A binder to this DUF1643 domain-containing protein from Mycobacteriaceae faces a chemically mixed surface: an exposed strand edge offers backbone hydrogen bonds, while hydrophobic side chains sit among acids, arginines and histidines. All structures and binding outcomes here are computational estimates, and none has been measured.

Target sequence: MSEQMTLFSCAGAEVKYAVISECGRYRYELGRRWDHEGPLLEFIMLNPSTADANTDDPTIRRIAGSVKHPGFARVWGYGGIVVRNLYAYRATDPTELANAEDPIGPDNRDTLSHDVADCTIVAWGAHPAAVGWWAGYPYAWQRTVIERPALFCLGTNANGSPKHPLYVPADTTPKRWEPSNAG

Starting 73-residue minibinder: RDKITLTVDGSPDALRRLYLHAYRRYRRAERAPRRAGDDLPTDPSVRSYRRYLELFAEALEAQGIDVDEVIRR

This is the structural model for those sequences.
Amino acid sequence: MSEQMTLFSCAGAEVKYAVISECGRYRYELGRRWDHEGPLLEFIMLNPSTADANTDDPTIRRIAGSVKHPGFARVWGYGGIVVRNLYAYRATDPTELANAEDPIGPDNRDTLSHDVADCTIVAWGAHPAAVGWWAGYPYAWQRTVIERPALFCLGTNANGSPKHPLYVPADTTPKRWEPSNAG
Amino acid sequence: RDKITLTVDGSPDALRRLYLHAYRRYRRAERAPRRAGDDLPTDPSVRSYRRYLELFAEALEAQGIDVDEVIRR
């Protein structure tokens, strides 16, 4: 009995990773995999904050959590998350995106071109930097996100943008999201 | 331009299992009959599976684990 529980709840069974530029300014992808046999949930947000391979921030805790304090993906039965962003530039305050020489990052288009997940949640919030993405005038790389087979969200703000995970109740369930007005 | 680095935190056994799972998925996708008409909407492309194999192979080799030994089991 104890071996069965140990295997099921074994510490260190989870893989955490991050794909970061050598200079440290860009985080292209962050992953948490706790059940590699389970489905993979993608979140696409505005830009990365402080989380890295072995450090969670409040957003990562909300969407993945832990066995003891499960986040959205665990509650919904997924085996892992992958996090990607409209902008790969690492900043806690999104207003810093306007000051960055290249807030998107040189490898972010290629990263977003790999549709690796079983479900995609868009969740970039209402920040002005994201407005063009959903309003029908996307930057060139955004086409790959919009062309995923289906997009889901955690709800929408008044301007139609998808809500960020920290601004919705913990019992929120995903709903279909479609870009408002293609023009 | 900027080089990309992979940072991984996971036990050697967890990384072996993740890599082996990705490898099996890649081989299954690579061998799939082409006449099926591509009605596999949930299967990632071979290109996307290969991306993860390359990423996780780097992580295994950084821990001194030979990926060829992982797939021989």

The binder lays its first strand along target Lys16 to Glu22. Its first helix meets target Val15, Arg33 and His36, and its second reaches Glu29, His114 and Val116. Below, edited residues are always the binder's and the residues they touch are the target's. Each mutant is compared with the parent sequence, the best design up to that point.

The first mutant is Gly10→Thr + Arg47→Lys + Ser48→Asp. Gly10, in a loop, grazes Glu14, while Arg47 and Ser48 in the second helix both hydrogen-bond to His114. All told, this variant is predicted to bind much more weakly. No reliable pose emerges. Disturbing both partners of His114 may be responsible, though the edits cannot be separated.

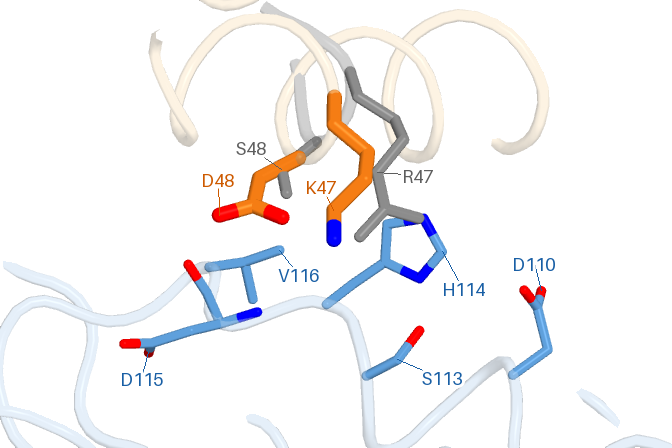
Ser48→Asp and Arg47→Lys near target His114 and Asp115, with old side chains gray, new ones orange and target residues blue. The close-ups each come from a single predicted structure, whose polar contacts are dashed; only those that persist from model to model count as bonds in the text.

In Lys3→Arg + Arg17→Lys + Arg51→Leu, loop residue Lys3 pairs its backbone with Glu22, Arg17 in the first helix rests on His36, and Arg51 in the second forms a salt bridge with Glu29. With these edits, predicted affinity falls. The complex cannot be placed with confidence. Leucine cannot keep the salt bridge, which is one possible cost.

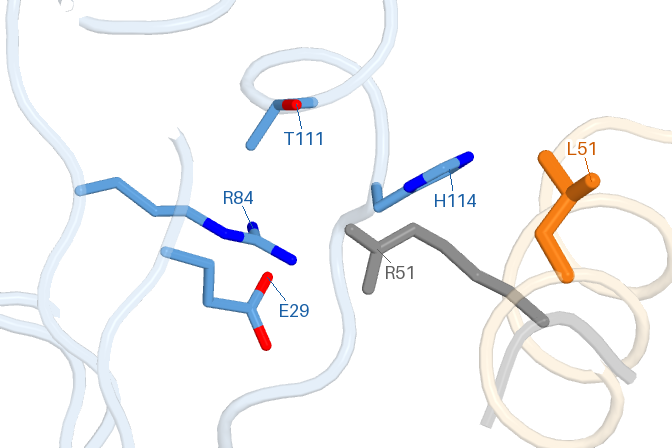
Arg51→Leu with target Glu29, Arg84 and His114.

Arg17→Met changes only the residue lying against His36. Relative to the parent sequence, it seems to disfavor the modelled complex. Again there is no dependable pose. Methionine keeps a long chain but drops the charge, so the polar tip may matter, although packing alone does not explain the loss.

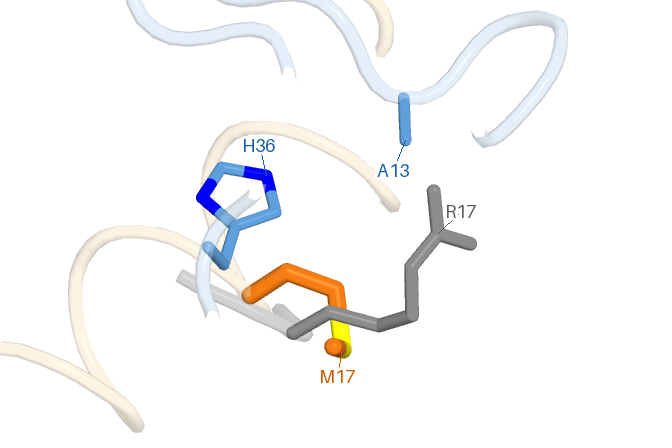
Arg17→Met with target Ala13 and His36.

Thr7→Val alters a strand residue that pairs its backbone with Ala18 and packs against Ala53. Note on this edit: predicted binding goes up. Valine keeps both contacts, and binder Tyr49 gains a hydrogen bond to the Val116 backbone, though a few contacts elsewhere lapse. Swapping a hydroxyl for a methyl probably suits the nonpolar Ala53 while preserving the branched shape that strands favor. Val7 joins the parent sequence.

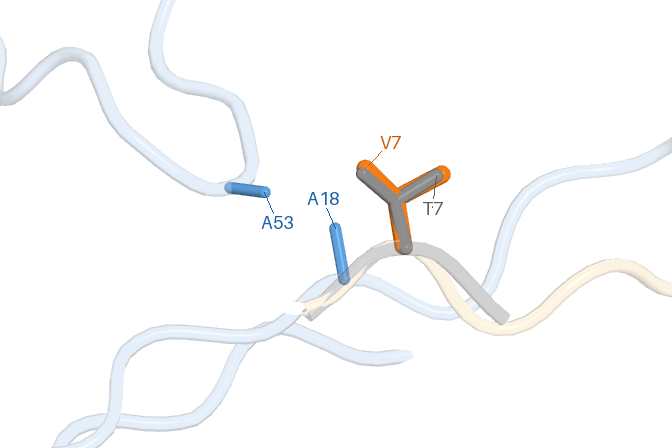
Thr7→Val with target Ala18 and Ala53.

Next is Thr5→Lys + Tyr49→Lys + Leu55→Val. Strand residue Thr5 pairs with Ile20; in the second helix, Tyr49 packs against Val116 and bonds to its backbone, and Leu55 brushes Val19. Taken together, the edits appear to disfavor predicted binding strongly. Lys5 keeps the pairing and packs on Ile20, but Lys49 and Val55 make no lasting contact. A loosened second helix is a plausible cause.

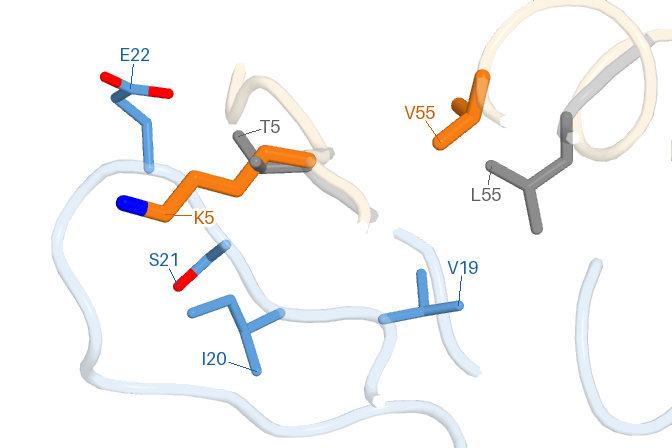
Thr5→Lys and Leu55→Val with target Val19, Ile20 and Glu22.

Tyr49→Lys alone tests the ring and hydroxyl that meet Val116. All told, the variant is expected to bind far more weakly. It yields no trustworthy pose. This edit suffices for a large loss here, probably because this parent relies on the tyrosine's hold on Val116.

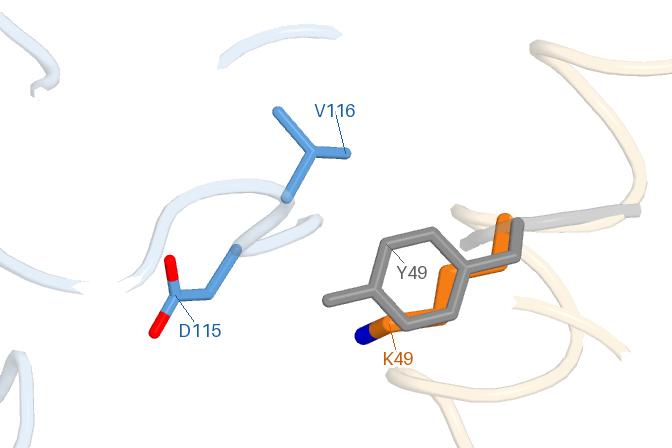
Tyr49→Lys with target Asp115 and Val116.

In Asp2→Glu + Val7→Gly + Arg25→Val, loop residue Asp2 bonds to the backbone of Glu22 and Cys23, Val7 rests on Ala53, and Arg25 in the first helix forms a salt bridge with Asp118. Under these changes, computed affinity drops sharply. No pose is convincing. Glycine removes packing and tends to destabilize strands, but either other edit could contribute.

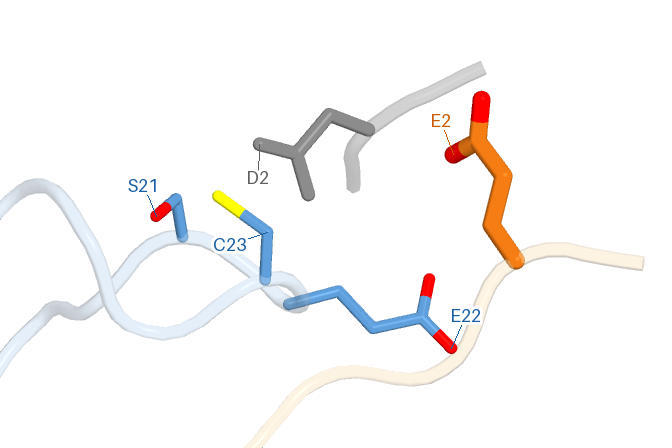
Asp2→Glu, overlaid on the earlier pose, with target Ser21, Glu22 and Cys23.

Tyr52→Phe concerns a second-helix ring that hydrogen-bonds to Glu29 and packs against it and Val116. Relative to the parent sequence, it is predicted to disfavor complex formation. Phe52 lies against Tyr17 instead, while binder Phe56 loses Tyr17 and binder Arg51 loses Thr111 and His114. In this setting, the new packing apparently fails to repay the lost contacts.

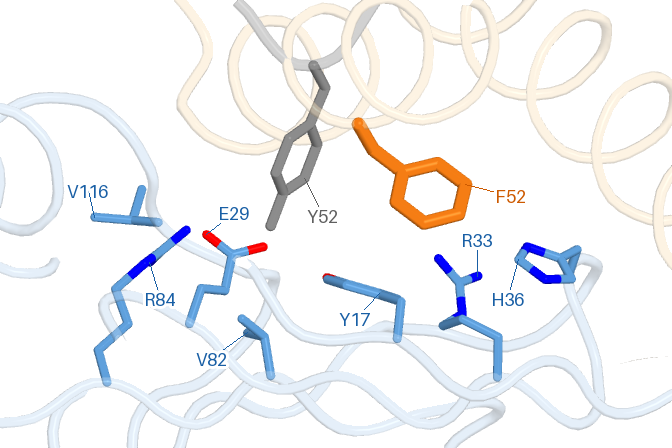
Tyr52→Phe with target Tyr17, Glu29 and Val116.

Asp2→Trp + Asp13→Glu + Arg47→Leu replaces the aspartate bonded to Glu22 and Cys23, a first-helix residue skimming Ala11, and the arginine against His114. Note on this mutant: modelled binding goes down steeply. The binder adopts a different pose, with Trp2 on Val19, Tyr28 and Asp107, and neither Glu13 nor Leu47 steadily engaged. The large ring may compete for the patch that binder Ile4 normally fills.

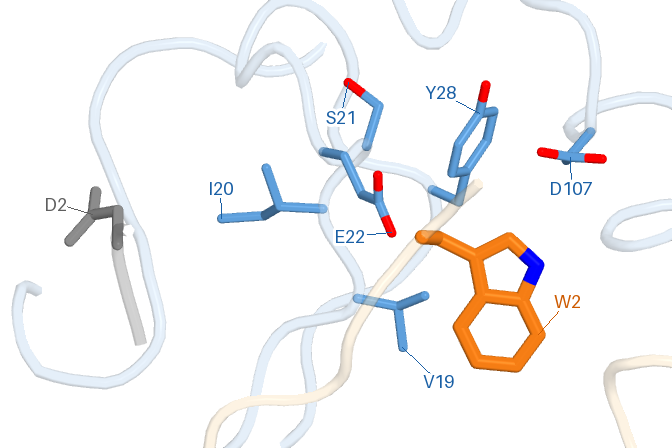
Asp2→Trp with target Val19, Tyr28 and Asp107, the old binder overlaid on the new pose.

In Ile4→Tyr + Arg25→Leu, strand residue Ile4 sits on Val19, Tyr28 and Asp107, and Arg25 pairs with Asp118. Taken as a pair, the edits appear roughly neutral for predicted binding. Tyr4 retains only Val19 and Leu25 disengages, while binder Leu15 and His21 regain contacts with Val15 and His36. These gains may offset the losses. The parent sequence stands.

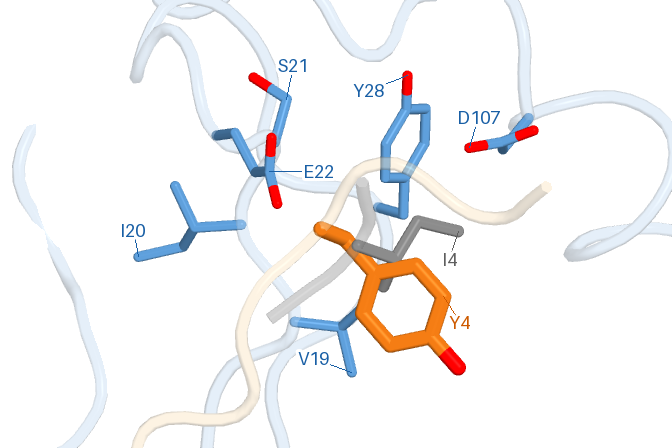
Ile4→Tyr with target Val19, Tyr28 and Asp107.

Lys3→Gly + Asp9→Asn + Tyr52→Phe involves the backbone partner of Glu22, a strand residue that pairs with Lys16 and leans on Asn54, and the tyrosine bonded to Glu29. All told, this variant is predicted to bind more strongly. Both backbone pairings survive, Asn9 hydrogen-bonds to Asn54, and Phe52 packs against Tyr17. The strand adds packing on Tyr17, Val19 and Ile20, while binder Tyr49 loses its bond to Val116. Since Phe52 alone was unfavorable, the gain probably depends on Gly3, Asn9 or both. All three are carried forward.

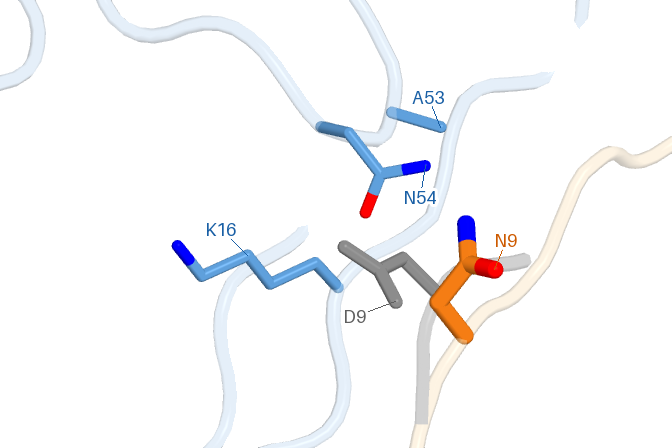
Asp9→Asn with target Lys16, Ala53 and Asn54.

In Ala14→Ser + His21→Phe + Arg51→His, the first helix touches Ala13 through Ala14 and grazes Arg33 and His36 through His21; Arg51 now forms a salt bridge with Asp107. With this set, expected affinity falls a long way. The pose shifts: Ser14 makes only glancing contact, Phe21 meets His36 and Glu37, and His51 reaches Glu29 and Val116. The new contacts seem to come at the expense of the salt bridge and strand packing on Val19 and Ile20.

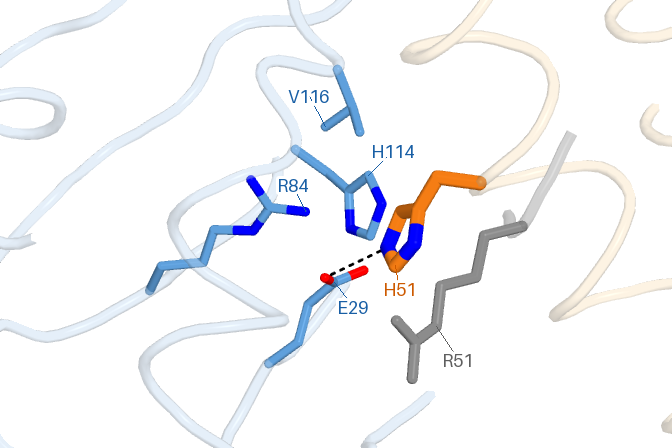
Arg51→His with target Glu29, His114 and Val116, the old binder overlaid on the new pose.

Val7→Leu + Arg25→Lys + Phe52→Leu changes the valine against Ile20 and Ala53, an arginine now bonded to the Val116 backbone, and the ring on Tyr17. Relative to the parent sequence, these seem to disfavor the modelled complex heavily. No credible pose results. Leucine may fit poorly in place of either a compact branch or a flat ring, but no edit is isolated.

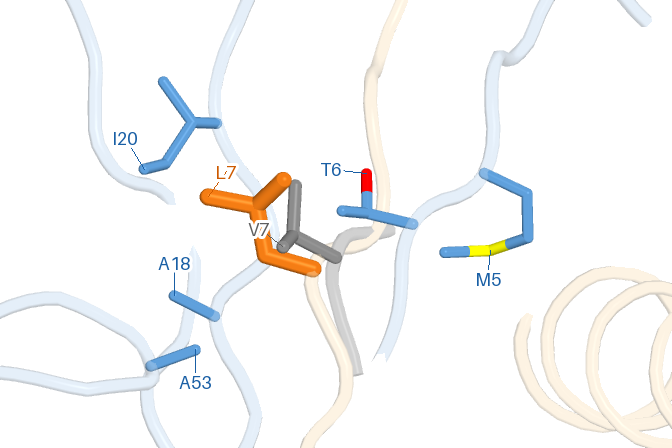
Val7→Leu with target Ala18, Ile20 and Ala53.

In Leu18→Tyr + Phe52→Ile, Leu18 of the first helix packs against Val15 and Arg33, and Phe52 against Tyr17. Note on the pair: computed binding goes down. Tyr18 keeps its partners and adds Tyr17, whereas Ile52 leaves Tyr17 and only skims Glu29 and His114. Losing the ring at 52 may outweigh the added contact.

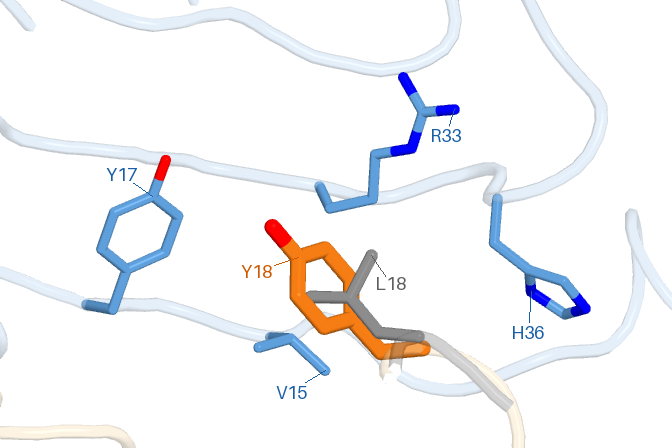
Leu18→Tyr with target Val15, Tyr17 and Arg33.

Thr5→Lys + Tyr49→Lys returns to the threonine that pairs with and packs against Ile20, and the tyrosine resting on Val116. Taken together, the edits appear to favor predicted binding. Lys5 keeps Ile20 and forms a salt bridge with Glu22, while Lys49 has no steady partner. Both were in a much poorer earlier mutant, but that one also carried Val55 and lacked this salt bridge. Tyr49 may also be cheaper to replace now that its hydrogen bond is gone. Both edits are kept.

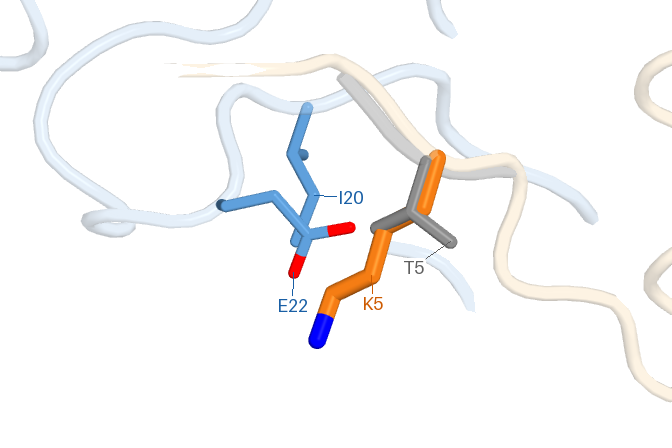
Thr5→Lys with target Ile20 and Glu22.

The best design combines Lys3→Gly + Thr5→Lys + Thr7→Val + Asp9→Asn + Tyr49→Lys + Tyr52→Phe. It has a confidently modelled interface and is predicted to bind far better than the start.

Its sequence: RDGIKLVVNGSPDALRRLYLHAYRRYRRAERAPRRAGDDLPTDPSVRSKRRFLELFAEALEAQGIDVDEVIRR

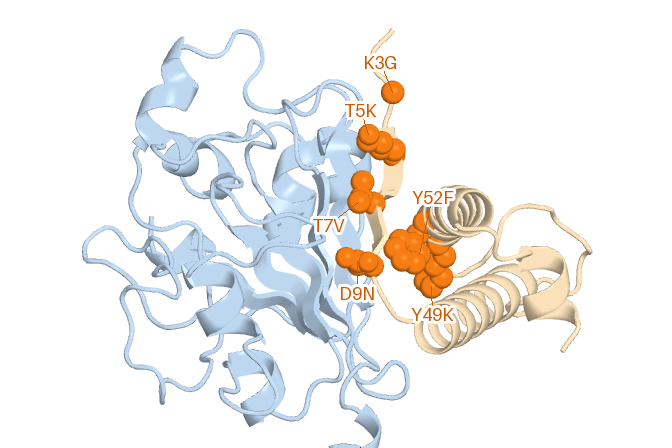
The whole final complex, with the target pale blue, the binder pale orange and side chains changed from the start as orange spheres.

The predictions favor a binder strand paired with target Lys16, Ala18, Ile20 and Glu22 through positions 9, 7, 5 and 3. Valine at 7 suits Ala53, and hydrophobic residues at 4, 6 and 8 cover target Tyr28, Val19 and Tyr17. The best design flanks these with Asp2 at the Glu22 and Cys23 backbone, Lys5 facing Glu22 and Asn9 facing Asn54. Its helices supply Leu15 and Leu18 for target Val15, His21 for His36, Ser48 for His114 and an aromatic ring at 52 for Tyr17.

The predictions discourage methionine at binder position 17. Less certainly, since these changes came in groups, they discourage glycine or leucine at 7, tryptophan at 2, aliphatic residues at 52 and replacement of Arg47 or Arg51. Phe52 and Lys49 each lose alone yet belong to the best design, so they are favored only in suitable company.